Mutating a nanobody against a YafQ family toxin

The target was a type II toxin-antitoxin system YafQ family toxin from Actinomycetota.

Target sequence: MLLPEYTPAFARDIKKLQKKRVNLEHLKSVTELILENSPDSMEELRRRHRMHTLKGNWAGAKECHVANAGDWLLIWRTSKTHAYFLRTGTHDDLF

Starting nanobody, numbered sequentially along the chain: EVQLVESGGGTVQPGGSLRLSCEVSGTIRGVLFMGWDRQAPGKQRELVATIFNDKDTDYADSVKGRFAISRDKDKNTVYLEMNNLKPEDTAVYYCDVLYVDRKTYFFTDSWGQGTQVTVSS

Modelled complex:
Amino acid sequence: MLLPEYTPAFARDIKKLQKKRVNLEHLKSVTELILENSPDSMEELRRRHRMHTLKGNWAGAKECHVANAGDWLLIWRTSKTHAYFLRTGTHDDLF
Amino acid sequence: EVQLVESGGGTVQPGGSLRLSCEVSGTIRGVLFMGWDRQAPGKQRELVATIFNDKDTDYADSVKGRFAISRDKDKNTVYLEMNNLKPEDTAVYYCDVLYVDRKTYFFTDSWGQGTQVTVSS
């Protein structure tokens, strides 16, 4: 299980979602899968959340879709011991 | 589990001032942001002010220039200085926190029970 680091940018993104009255339960569930970091949790991220590795300015970071409906992304990086939660929101907000 | 305790509410005349405080206690690893919401009778809950762990702040347009949020990091306490209060500021004010749970390491949001602010002539 990885230890989380939640960046200041991530915290601001969460506040923006709260301001829009977005239910955060889907995001919490996805962060649990990332922190679990098991073969099963990674397969669920790939299959259900379209997890993939970003390129360019975000090289080495991963992205997934938080919920089946809407335009809601999560961007993070991992080390051997930690998951660094970087950004969450719409693709227009993040890119 | 965490407990949020708001205080400082009350009744004031228009143009008056109040200072709200909220102390967050419990088993947490850290706080990502603290803030205040409010809900007036018959209206939706409105975000009022937020202070982030890097001390950046955000305010609703309706309170800019009149309200100031601050934080005492040593006690996990957030304050709201409310100046030049107007009748439309009448509401129950709720303390709001996003924190990291000490046991699970997940982020969690929580709200207090609220404190009444009434602005009446």

All structures and binding outcomes here came from prediction, and nothing was measured.

1. The first mutant combined F to D at position 52 (CDR2) with Y to L at position 105 (CDR3). F52 had rested on target A11, R12 and K15, and Y105 on target L3 and P4. The pair yielded a binder predicted to grip less firmly than the starting design. D52 only grazed R12, while L105 lost L3 but kept a backbone hydrogen bond to target Y6. Lost aromatic packing was a plausible cause, though neither mutation was isolated.

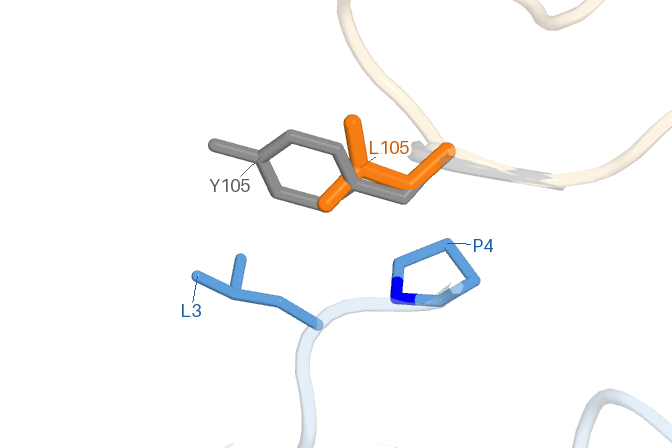
Y to L at position 105 beside target L3 and P4, with the old side chain gray, the new one orange and target residues blue. These views use one predicted model apiece and draw its polar contacts as dashes; the description keeps to bonds found in a majority of the models.

2. L to P at position 98 (CDR3) replaced a leucine lying against target I14. It sharply reduced predicted binding. The complex could not be modelled with confidence. Proline lacks a backbone NH and restricts the chain, so it may have distorted CDR3.

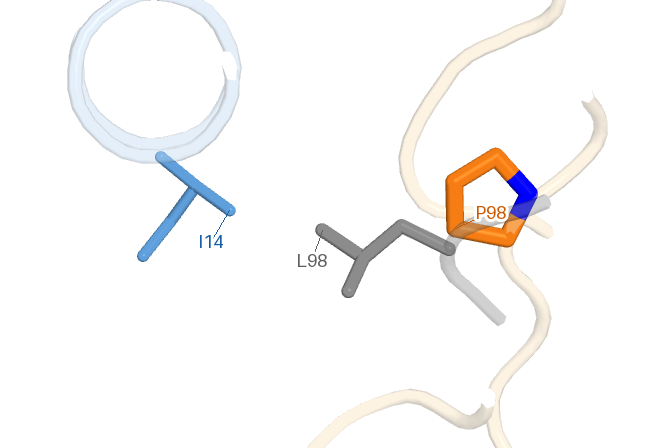
L to P at position 98, with target I14.

3. L to F at position 98 put an aromatic ring at the same contact with target I14. With it, binding was expected to stay about the same, and leucine was retained. F98 kept I14 and also reached target L24, suggesting room for a larger hydrophobic residue but little reward for one.

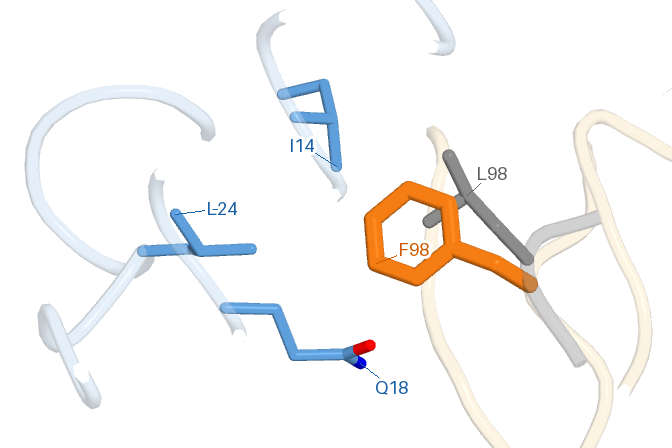
L to F at position 98, with target I14, Q18 and L24.

4. F to S at position 107 came with D to E at position 109, both in CDR3. F107 had touched target Y6, F10, I14, L27 and K28, with a backbone hydrogen bond to Y6. D109 had hydrogen-bonded to target Q18 and formed a salt bridge with K28. The resulting binder was predicted to hold far less firmly. S107 only brushed K28, and E109 found no stable partner. Small, polar serine probably suited this largely hydrophobic patch poorly, although E109 may have contributed.

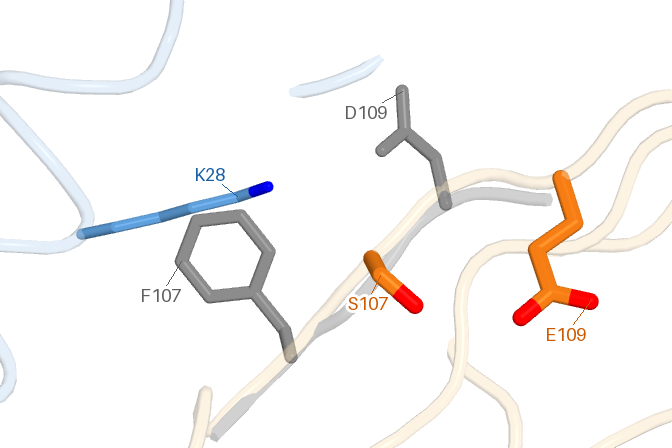
F to S at position 107 and D to E at position 109 near target K28, with the old binder overlaid on the new pose.

5. D to G at position 109 removed the side chain that had engaged target Q18 and K28. This did not appreciably alter modelled binding, so the starting design stayed. G109 made no lasting contact, while binder L32 picked up target A11. The aspartate's polar bonds were apparently worth little, perhaps because water competed for them.

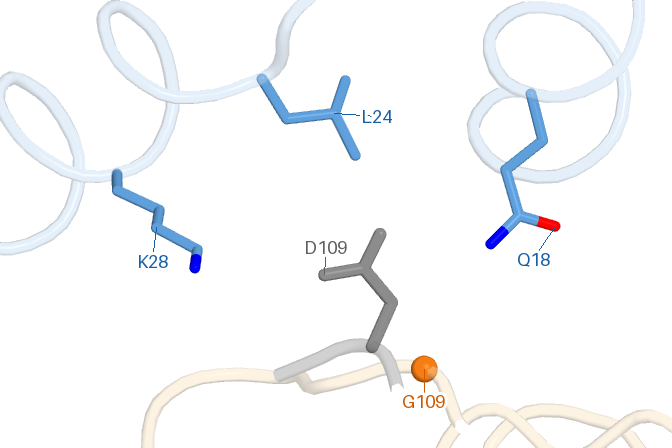
D to G at position 109, with target Q18, L24 and K28.

6. D to E at position 58 (CDR2) was paired with F to L at position 107. D58 had scarcely reached target K19, while F107 had covered the patch around target Y6 and F10. With both introduced, binding was predicted to improve, and this became the best design so far. E58 formed a salt bridge with K19, L107 touched only Y6, and binder R29 gained a hydrogen bond to the backbone of target P4. Binder D96 lost its salt bridge to target K15, and binder Y105 its backbone bond to Y6. Glutamate's longer reach may have helped while leucine preserved enough hydrophobic contact, but their effects could not be separated.

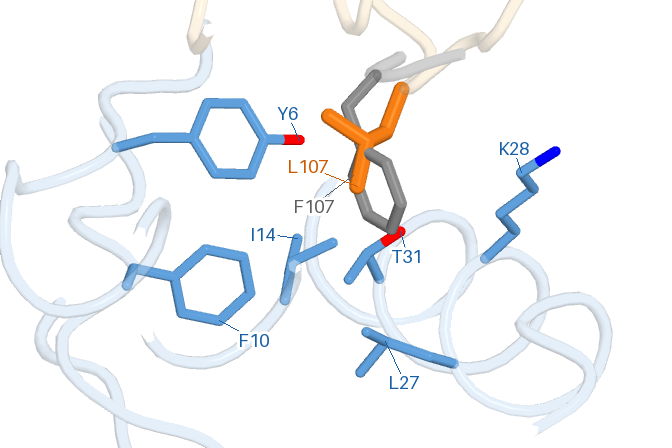
F to L at position 107, with target Y6, F10, I14, L27, K28 and T31.

7. On that new background, F to Y at position 33 (CDR1) added a hydroxyl to a ring seated on target helix residues A11, I14, K15 and Q18. It yielded a much weaker predicted grip. Y33 hydrogen-bonded to Q18 but lost A11, and binder R29 let go of target P4. The hydroxyl probably disturbed a close nonpolar fit, costing more than the new bond repaid.

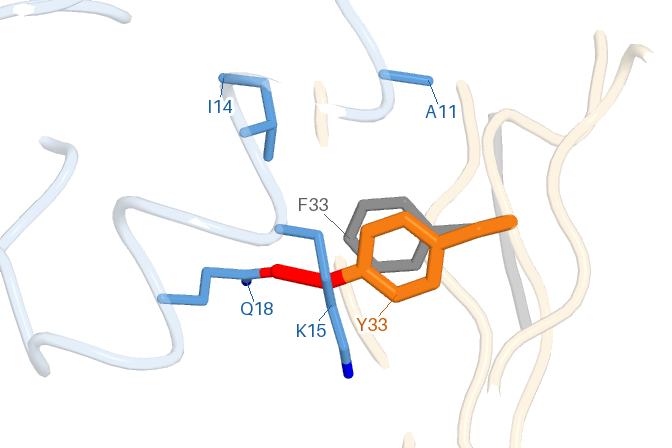
F to Y at position 33, with target A11, I14, K15 and Q18.

8. This mutant carried L to F at position 32 (CDR1) and V to T at position 100 (CDR3). Both old residues had touched target Y6, and L32 also met target A11. The mutations greatly reduced computed binding. F32 kept both contacts, but T100 hardly reached Y6. Crowding by the ring or added polarity beside Y6 could have been responsible.

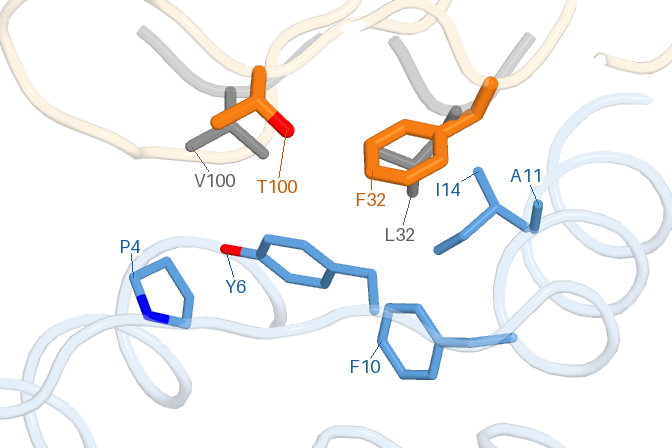
L to F at position 32 and V to T at position 100, with target P4, Y6, F10, A11 and I14.

9. Y to P at position 105 accompanied F to I at position 106 in CDR3. Y105 had lain against target L3 and P4, and F106 against target M1, E32 and L35. With these mutations, binding was expected to weaken. P105 touched M1 and P4, while I106 kept only E32. The shorter reach at 106 was one possible cause, and proline's backbone constraint another.

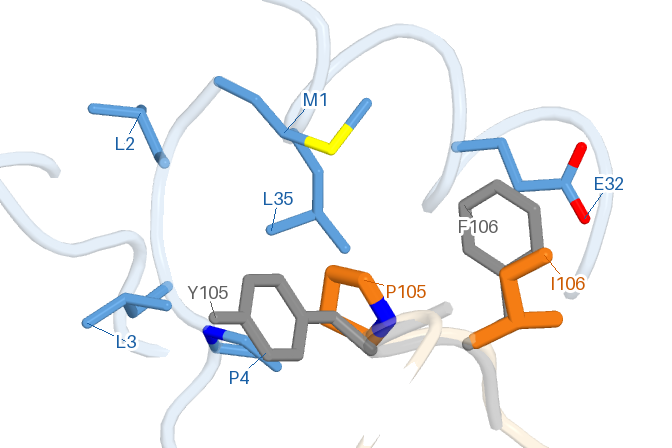
Y to P at position 105 and F to I at position 106, with target M1, L3, P4, E32 and L35.

10. F to T at position 106 changed only the residue spanning target M1, E32 and L35. This binder was predicted to grip less firmly than the best design so far. Like isoleucine, threonine kept only E32, suggesting that a large ring was needed to reach the hydrophobic M1 and L35.

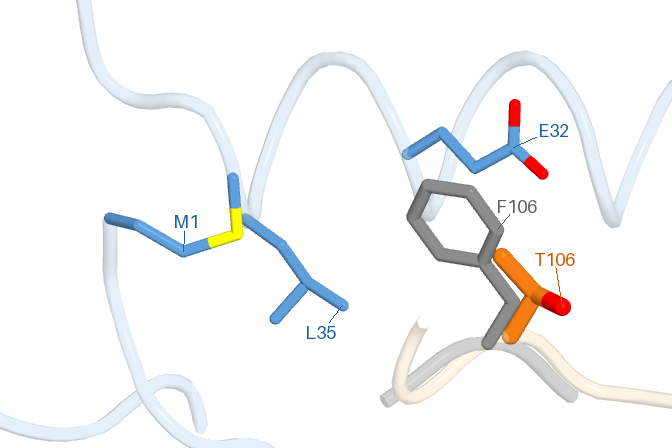
F to T at position 106, with target M1, E32 and L35.

11. F to I at position 52 replaced the ring lying across target A11, R12 and K15. It cut predicted binding severely. I52 lost K15, and binder D54 lost its salt bridge with R12. Hydrophobicity alone seemed insufficient, perhaps because a flat ring fitted better along the long arginine and lysine side chains.

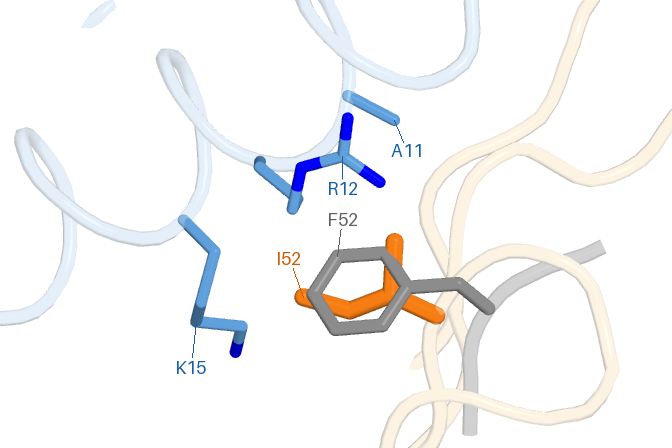
F to I at position 52, with target A11, R12 and K15.

12. F to P at position 52 removed the same ring, while D to Y at position 109 removed a salt bridge to target K28. Once both were introduced, modelled binding weakened greatly. P52 had no consistent contact, Y109 leaned on target Q18, and the nanobody shifted, separating binder F33 from Q18 and breaking binder R45's backbone bond to target R21. Losing F52 was a likely contributor, given the isoleucine result.

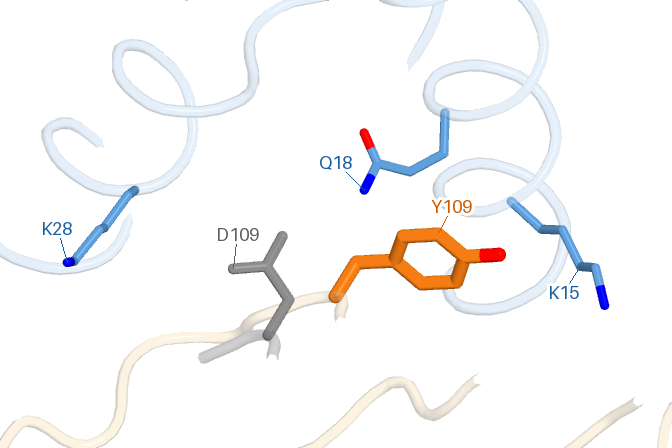
D to Y at position 109, with target K15, Q18 and K28.

13. D to H at position 54 (CDR2) replaced an aspartate paired with target R12. The mutant was predicted to grip about as firmly and was not kept. H54 made no persistent contact. The salt bridge seemed dispensable, possibly because binder D56 could also pair with R12.

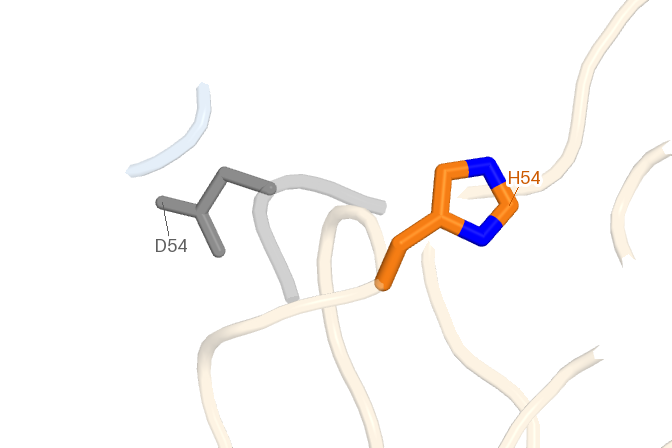
D to H at position 54, with the old binder overlaid on the new pose and no target residue near enough to draw.

14. Y to N at position 105 put a small amide where a ring had touched target strand residues L3 and P4. It boosted predicted binding and was carried forward. N105 kept only P4, and binder R29 lost its bond to the P4 backbone. These contacts did not explain the gain.

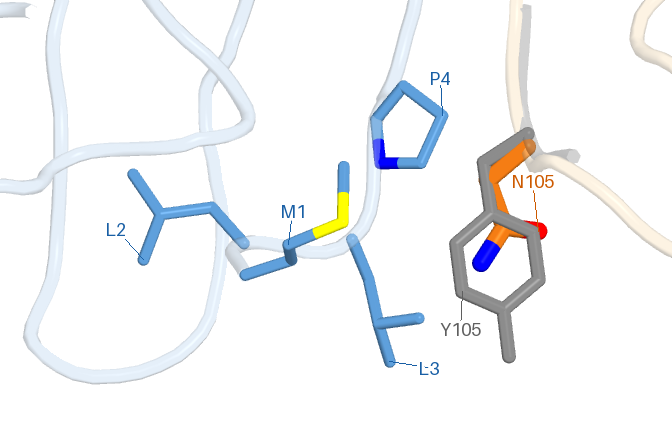
Y to N at position 105, with target M1, L2, L3 and P4.

15. V to F at position 100 enlarged a side chain resting on target Y6. With it, binding was expected to remain about level, so valine stayed. F100 reached target P4, Y6 and L35, but the nanobody moved, pulling its Q44 and R45 off target R21 and its L98 off target I14. Gains and losses probably cancelled.

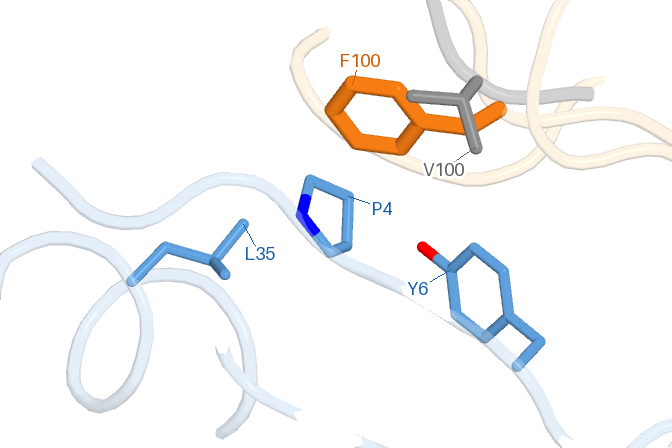
V to F at position 100, with target P4, Y6 and L35.

16. F to L at position 33 and F to L at position 52 replaced both rings covering the target helix from A11 to Q18. They yielded a far looser predicted grip. L33 lost A11 and Q18, while L52 lost target K15, as did the hydrogen bond from binder T50. The leucines probably covered too little of the helix, though their separate costs were unknown.

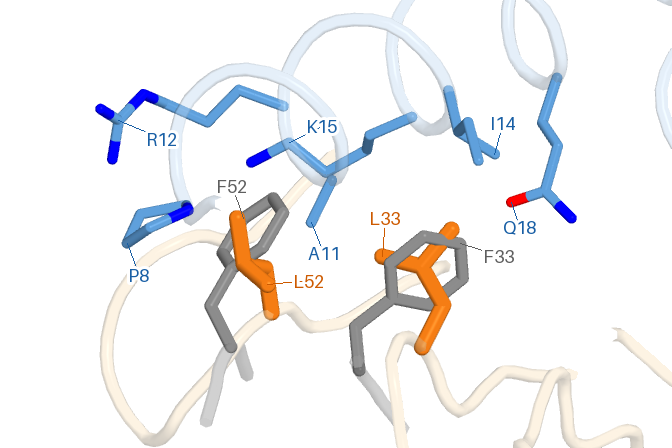
F to L at positions 33 and 52, with target A11, R12, I14, K15 and Q18.

17. D to W at position 56 (CDR2) came with F to Y at position 106. D56 had formed a salt bridge with target R12, and F106 had touched target M1, E32 and L35. The pair left computed binding essentially unaltered and was not adopted. W56 lay against R12, perhaps offsetting the lost charge pair, and Y106 preserved the ring's contacts.

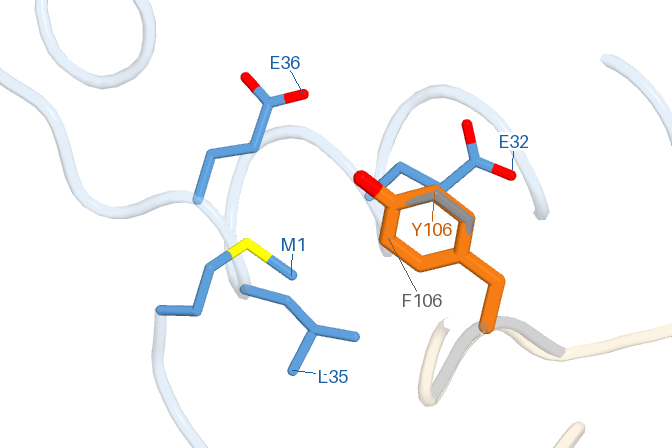
F to Y at position 106, with target M1, E32, L35 and E36.

The best design overall was mutant 14, carrying D to E at position 58, Y to N at position 105 and F to L at position 107. It was predicted to bind far better than the start, with a confidently modelled interface.

Final sequence: EVQLVESGGGTVQPGGSLRLSCEVSGTIRGVLFMGWDRQAPGKQRELVATIFNDKDTEYADSVKGRFAISRDKDKNTVYLEMNNLKPEDTAVYYCDVLYVDRKTNFLTDSWGQGTQVTVSS

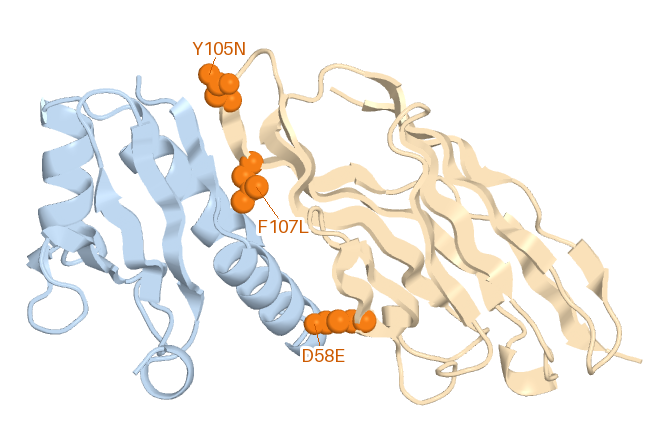
The whole final complex, with the target pale blue, the binder pale orange and side chains that differ from the start as orange spheres.

For this target, the predictions favored phenylalanine at binder positions 33 and 52, covering the target helix from A11 to Q18, and an aromatic ring at binder position 106, reaching target M1 and L35. They supported hydrophobic residues at binder position 98, against target I14, and at 100 and 107, against target Y6. Binder E58, facing target K19, was favored together with L107, and asparagine was preferred to tyrosine at 105. The salt bridges from binder D54 and D109 were each expendable.

The predictions argued against tyrosine at binder position 33, nonaromatic residues at 52 or 106, and proline at 98. Small polar residues at 100 and 107 also looked unfavorable, although they appeared only in double mutants. Extra bulk at 98 or 100 reached more of the target without improving predicted binding.